The target was the citrate lyase subunit gamma from Acidaminococcaceae.

Target sequence: MEFTDKMVTAGSNAKHDLLLRLELGGTTREIEVHSKVEKKFGDAIRADVNQVLDEYQIQGAKVEVEDLGAWDFAILARTETAVKRALKKEEAAK

Starting minibinder sequence: NEEEEEELTDAQYEQKLENFVEKADYIKRKGTKNPEEREIFISEARAFLKRALKNYEKLSESTRKKAEELAKLLQ

The predicted pose of the binder on its target:
Amino acid sequence: MEFTDKMVTAGSNAKHDLLLRLELGGTTREIEVHSKVEKKFGDAIRADVNQVLDEYQIQGAKVEVEDLGAWDFAILARTETAVKRALKKEEAAK
Amino acid sequence: NEEEEEELTDAQYEQKLENFVEKADYIKRKGTKNPEEREIFISEARAFLKRALKNYEKLSESTRKKAEELAKLLQ
Repeated sequence: MEFTDKMVTAGSNAKHDLLLRLELGGTTREIEVHSKVEKKFGDAIRADVNQVLDEYQIQGAKVEVEDLGAWDFAILARTETAVKRALKKEEAAK
Repeated sequence: NEEEEEELTDAQYEQKLENFVEKADYIKRKGTKNPEEREIFISEARAFLKRALKNYEKLSESTRKKAEELAKLLQ
């Protein structure tokens, strides 16, 4: 997944955590999940990411998740942090 | 064996504390669906906080502030 200089990051490489890259823009959501623990959890991770995007009314975004066995609340927390950082970055660029 | 504890820099303490604070703050504001995962997280956060407080005199003011913030969130 390719990002521009608008990309933001959140999370860490700790156990039960994730690394998340996010860039706002466009009209569609592209969510790419790479799980090093269990590939079959990708849909649950996408659902969590989409839940946060919905809460912040984000129409389009590119999101790349490197899952290190993250708990559900960790995925939600890191996505929210990234969305907030990206929104602040957009505001600063105005 | 306590000799296995890695020595962390001030910057590493602050980064790890911030990572715990972000997750703890999220849980406090939004809750969690899985109380077992929450309890494990809280236990891990408290253990790391204890480690940071054990080294409190060596921490910068910024890092000490993060440790205090985490302590409040874990009450």

Every structure and binding outcome here is an in silico prediction, based on a model's view of the interface rather than on measurement.

The first mutant was K23D, in the binder's first helix. K23 formed a salt bridge with target D17 and lay against target F73 and R78, close to the arginine's like charge. Computed binding went down, and the starting design remained the baseline. D23 paired with target R78 and still touched F73, but the link to D17 disappeared, as did binder N19's backbone hydrogen bond to R78. A short, charged side chain may suit the spot beside an aromatic ring less well than lysine's long carbon chain.

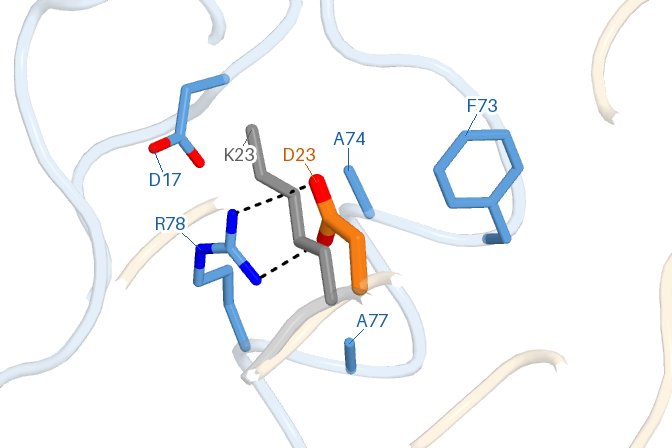
K23D beside target D17, F73 and R78, with the old side chain in gray, the new one in orange and target residues in blue. The close-ups each come from a single predicted structure, whose polar contacts are dashed; the text goes by what most predictions agree on, which may be fewer bonds.

The next mutant was E22W+Y26F+T32M+E37Y. Binder E22 formed salt bridges with target R78 and R85, Y26 rested on target L76, A77 and E80, T32 grazed target F73, and E37 lay against target W71. Predicted affinity was far lower, so the baseline stood. The model could not place this binder reliably. Added bulk and lost charge pairing are plausible causes, but the changes could not be judged separately.

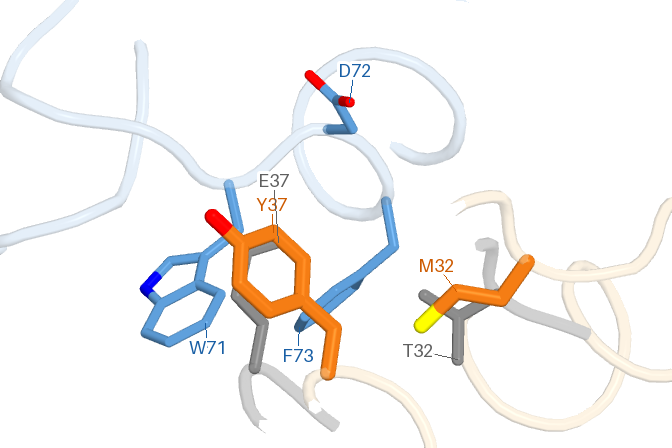
E37Y and T32M, shown with target W71, D72 and F73.

Y26V came next, replacing the first-helix tyrosine that covered target L76, A77 and E80. It outperformed the starting design in silico and became the baseline. V26 kept L76 and A77, left E80 and gained target F73. Nearby, binder N19 settled against target R78, and E22 traded its salt bridge to target R85 for a hydrogen bond to T81. A compact hydrophobic side chain probably fitted this nonpolar patch better and let the helix sit more snugly.

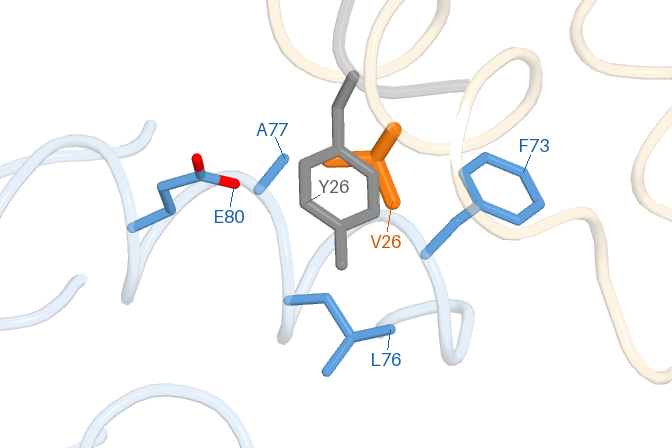
Y26V among target F73, L76, A77 and E80.

In N19L+V26S+R29L+E44D, the valine on that patch was changed along with N19, which touched target R78 and hydrogen-bonded to it through the backbone. Binder R29 paired with target E80, while E44 only skimmed target W71. Computed binding fell steeply, and the mutant was set aside. No dependable complex was predicted. A polar serine on the hydrophobic patch and the removal of R29's charge were both reasonable suspects, though neither was tested alone.

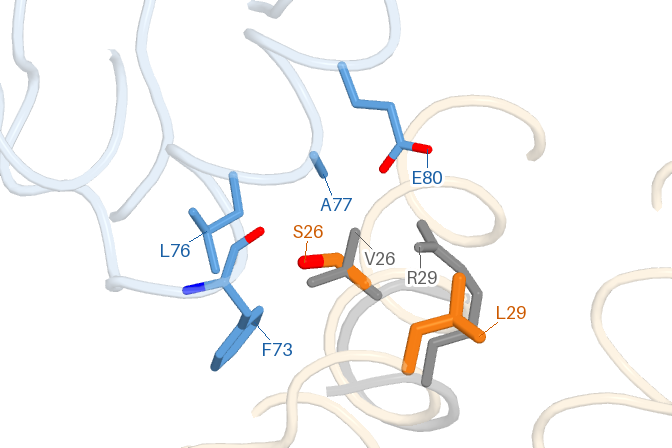
V26S and R29L overlaid on the baseline's pose, near target F73, L76, A77 and E80.

S62K changed a residue in the binder's third helix that had no lasting contact with the target. Predicted affinity was essentially unchanged, and the baseline was kept. The lysine made no steady contact either, as expected of a position away from the interface.

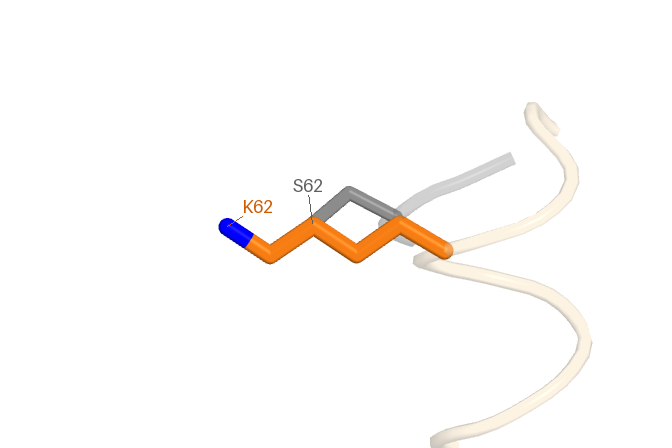
S62K, with no target residue near enough to be drawn.

K30R exchanged one positive side chain for another in the first helix, where the lysine formed a salt bridge with target E55. The mutant underperformed in silico and was dropped. R30 kept E55 and also reached target E80, while binder E37 came near the like charge of target D72. That same approach had appeared with S62K at no evident cost, so the contacts did not explain the decline. An extra salt bridge was no guarantee of better predicted binding.

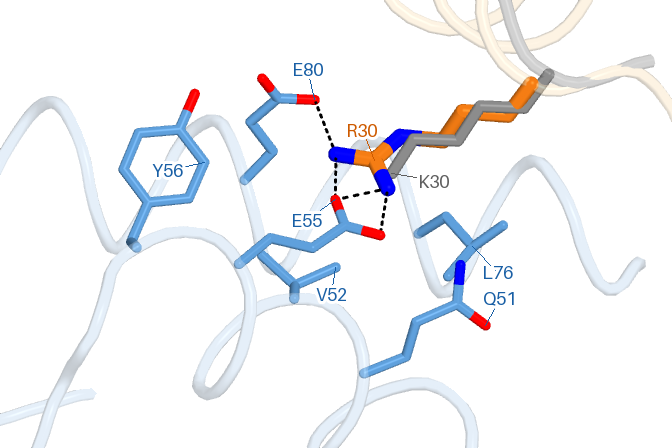
K30R with target E55, E80 and their neighbors.

T32I+N34V put branched hydrophobic residues into the loop after the binder's first helix. T32 had only brushed target F73, and N34 had no regular partner. Predicted affinity was lower, leaving the baseline as it was. I32 now leaned on F73, while V34 made no stable contact. Small polar residues often help a loop turn and stay solvated, and losing them may have cost more than the added packing returned.

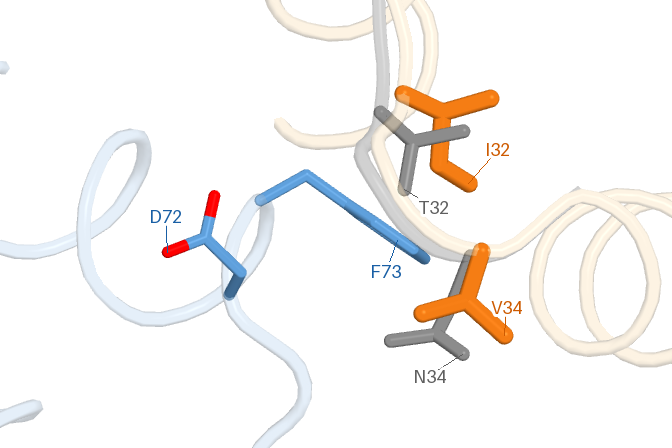
T32I and N34V near target D72 and F73.

E22Q removed a charge with little change in shape. Binder E22 paired with target R78 and both touched and hydrogen-bonded to target T81. Computed binding went down, and the glutamate stayed. Q22 kept the T81 contacts but offered R78 only a neutral hydrogen bond. The charge probably helped in this baseline, where binder K23 also held a positive group close to R78.

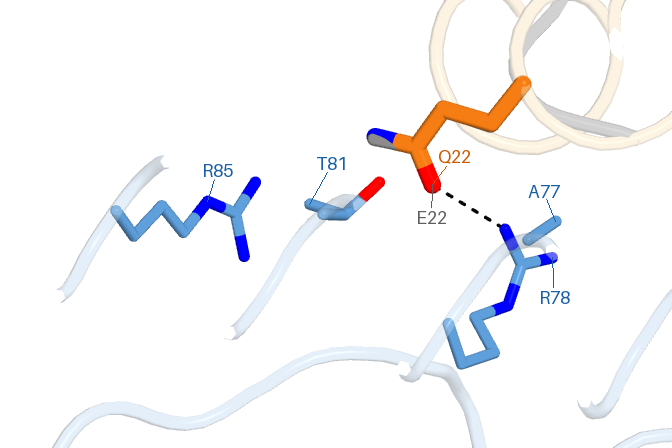
E22Q beside target A77, R78, T81 and R85.

V26F+T32S+E37D+F41A spanned both contacting helices and the loop between them. Binder V26 sat on target F73, L76 and A77, T32 lightly met F73, E37 touched target W71, and F41 lay across W71 and F73. This mutant underperformed by a wide margin in silico and was discarded. Each new residue still touched the target, and F26 extended to E80 as the tyrosine once had. However, binder K23 lost target D17 and F73, and E22 lost its hydrogen bond to target T81. Restoring a large ring at position 26 may have displaced the helix, although the other changes could have contributed.

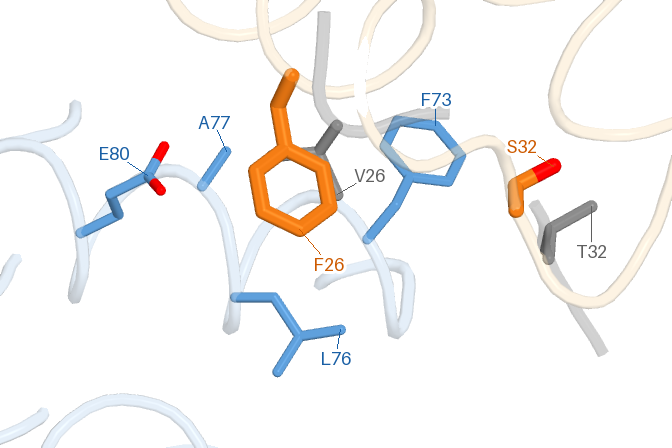
V26F and T32S with target F73, L76, A77 and E80.

The following mutant was I27H+K30S+E37L+I40Q. Binder I27 rested on target F73, K30 paired with target E55, and E37 and I40 both contacted target W71. Predicted affinity was much lower, and none of the changes was kept. The model found no trustworthy arrangement for the pair. Making position 27 more polar while removing the charge at position 30 could have weakened the first helix's hold, but no single cause was established.

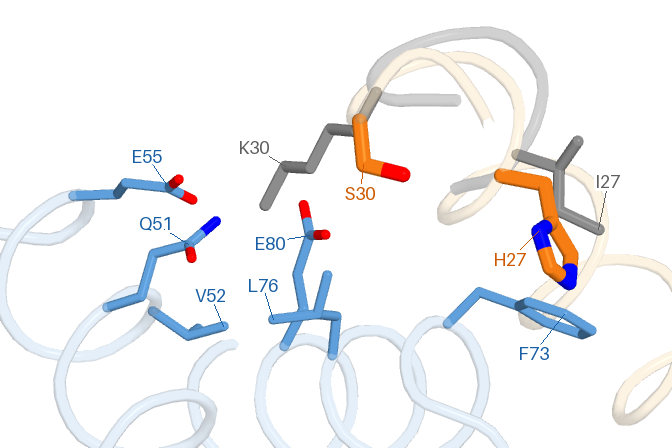
K30S and I27H superimposed on the baseline's pose, with target E55, F73, L76 and E80 among the residues drawn.

K23L+E37H altered a residue in each contacting helix. Binder K23 paired with target D17 and lay along target F73, A74 and R78, near that arginine's positive charge, while E37 touched target W71. Computed binding went up, and both changes entered the baseline. L23 packed against F73 and A74, and H37 reached both W71 and F73. Leucine probably supplied a nonpolar surface without repelling R78, and histidine offered a ring to the target's aromatic side chains. The credit could not be divided, but the D17 salt bridge appeared dispensable.

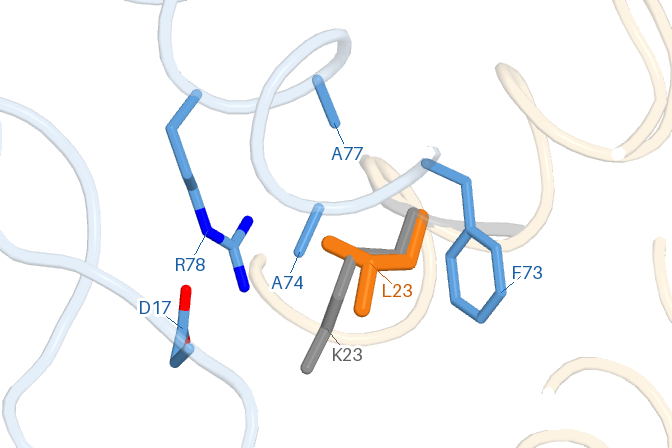
K23L beside target D17, F73, A74, A77 and R78.

Then came E22P+R38A+I40E+F41A. Binder E22 was engaged with target R78 and T81. In the second helix, R38 scarcely reached target F73, I40 touched target W71, and F41 touched both rings. Predicted affinity was higher, making this mutant the baseline. P22 only skimmed target A77, R78 and T81, and E40 had no steady partner, but A38 and A41 both met F73. Binder E18 gained a salt bridge to target R85 and L23 reached R78, although D25 came near the like charge of target E80. In this design the loop also hydrogen-bonded to target D72.

The small alanines may have let the second helix and loop close in around F73. The charge at position 22 was evidently not essential in this setting, perhaps because K23 was gone. F41A had also been part of a mutant with much lower predicted affinity, a reminder that a group's result says little about any one member.

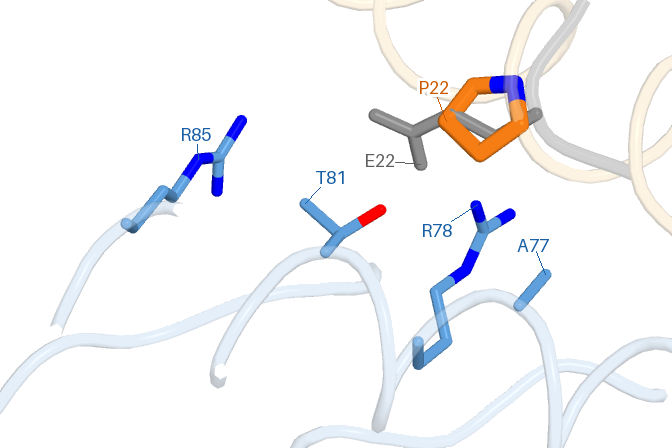
E22P with target A77, R78, T81 and R85.

L23Y+D25K+T32I+K33Y involved the first helix and the loop. Binder L23 lay on target F73, A74 and R78, and D25 was close to target E80. T32 hydrogen-bonded to target D72, as did K33 through its backbone. Computed binding dropped sharply, so the baseline held. Y23 added contact with target A77 and a hydrogen bond to R78, and Y33 touched F73, but K25 met another like charge in target K84. The loop lost its hydrogen bonds to D72, including that of the unchanged N34, and this probably outweighed the new packing.

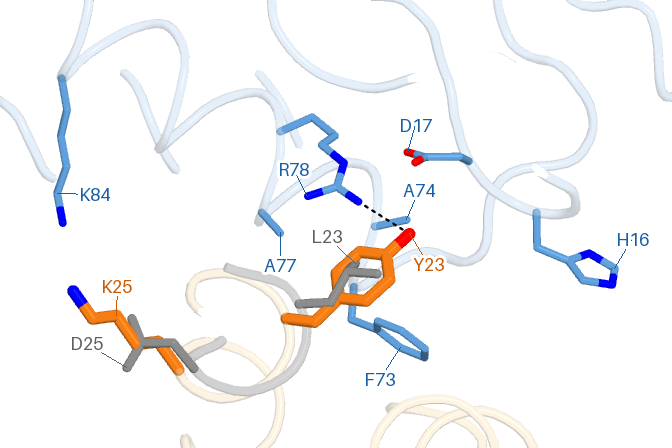
L23Y and D25K near target D17, F73, A74, R78 and K84.

In E18A+N19D+I27A+T32E, the original residues all had partners on the target: E18 paired with R85, N19 lay against R78 and hydrogen-bonded to it, I27 touched F73, and T32 bonded to D72. Predicted affinity was far lower, and the mutant was not carried forward. A18 and E32 had no lasting contacts, D19 retained only the backbone hydrogen bond, and A27 met F73 with a much smaller side chain. Binder K33 also lost D72. An acidic residue in a loop facing an aspartate was a likely liability, among several.

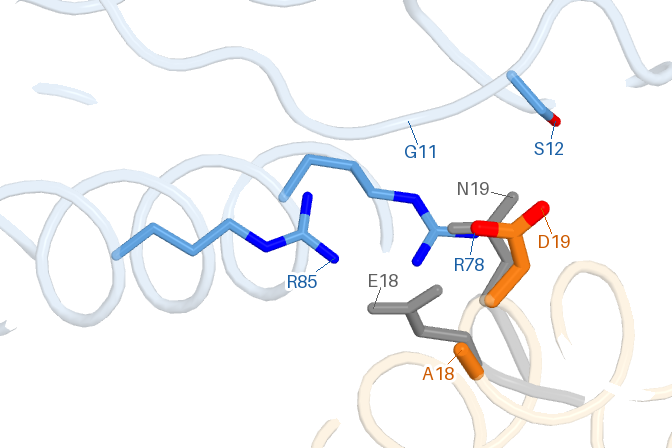
N19D and E18A with target G11, S12, R78 and R85.

D25H+I27N replaced the binder aspartate near target E80 and the isoleucine resting on target F73. It fell far short of the baseline in silico and was dropped. No reliable binding mode emerged. Since removing a like charge would ordinarily help, the polar asparagine facing F73 seemed the likelier cause, though it was not isolated.

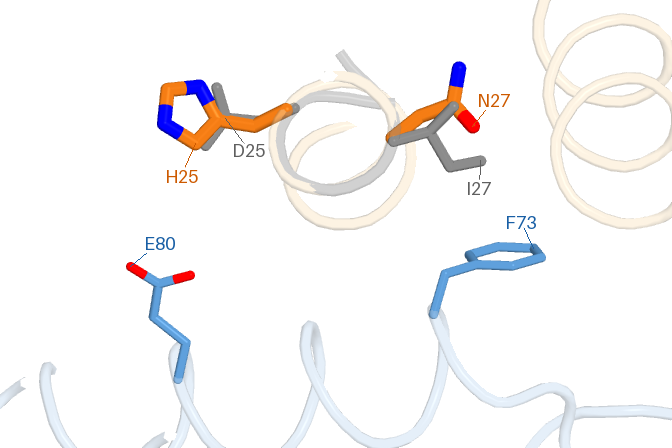
D25H and I27N near target F73 and E80.

Another mutant was E18Q+I27V+H37E+F48M. Binder E18 paired with target R85, I27 touched target F73, H37 touched target W71 and F73, and F48 had no steady contact. Computed binding went down, and the baseline stayed. Q18 made only glancing contact with R85, V27 kept F73, and M48 remained off the interface. E37 touched W71 alone, and binder N34 lost its contact with that ring. The missing salt bridge and thinner aromatic packing may both have mattered.

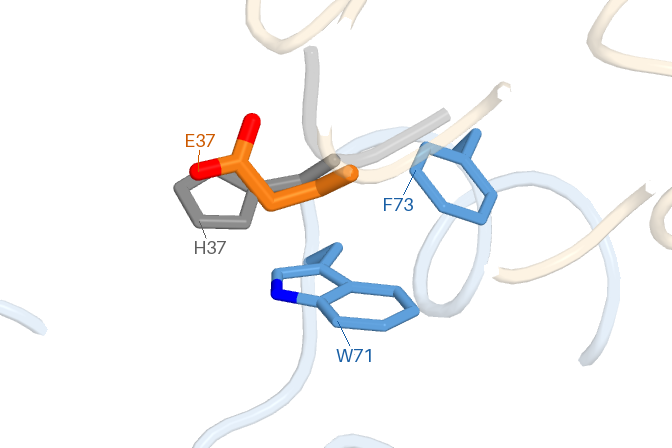
H37E beside target W71 and F73.

N19Y enlarged the first-helix residue that lay against target R78 and hydrogen-bonded to it through the backbone. Predicted affinity was much lower, and the asparagine was retained. Y19 lost R78 and lay against target D17 instead. Binder L23 also lost R78, and distant N34 lost target W71 and D72. The ring was probably too large for its site and shifted the binder as a whole.

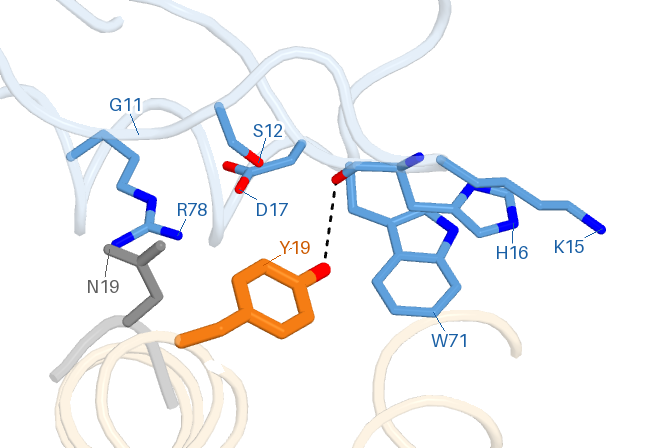
N19Y with target D17, R78 and surrounding residues.

The best design overall was E22P+K23L+Y26V+E37H+R38A+I40E+F41A. Its modelled interface was confident, and its computed binding was far stronger than that of the starting design.

Final sequence: NEEEEEELTDAQYEQKLENFVPLADVIKRKGTKNPEHAEEAISEARAFLKRALKNYEKLSESTRKKAEELAKLLQ

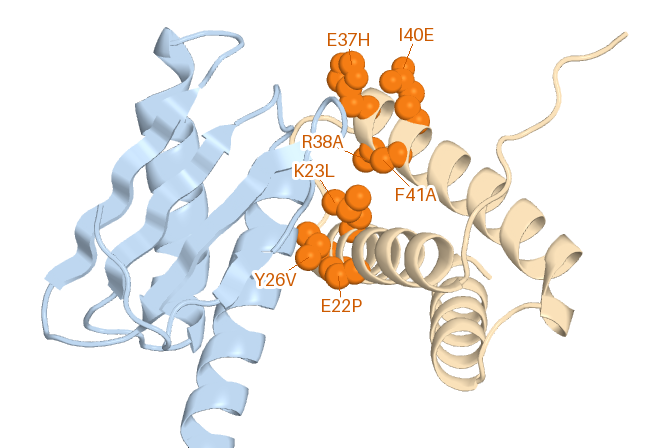
The final complex, with the target in pale blue, the binder in pale orange and side chains that differ from the start as orange spheres.

The predictions favored a binder that surrounded target F73 with compact hydrophobic side chains: L23, V26 and I27 from the first helix, and A38 and A41 from the second. Binder H37 lay against both target F73 and W71. Valine over tyrosine at position 26 was the only gain traced to a single change, so the other preferences in this cluster were less certain.

Around that center, the predictions favored polar contacts suited to the target's charges. Binder N19 met target R78, and a loop with small polar T32 and N34 hydrogen-bonded to target D72. Salt bridges joined binder E18 to target R85, R29 to target E80, and K30 to target E55, with lysine preferred over arginine at position 30. The features to avoid, judging by computed binding, were large rings at binder positions 19 and 26, aspartate at 23 and, on the weaker evidence of combined changes, polar residues at 26 or 27 and hydrophobic or acidic replacements in the loop.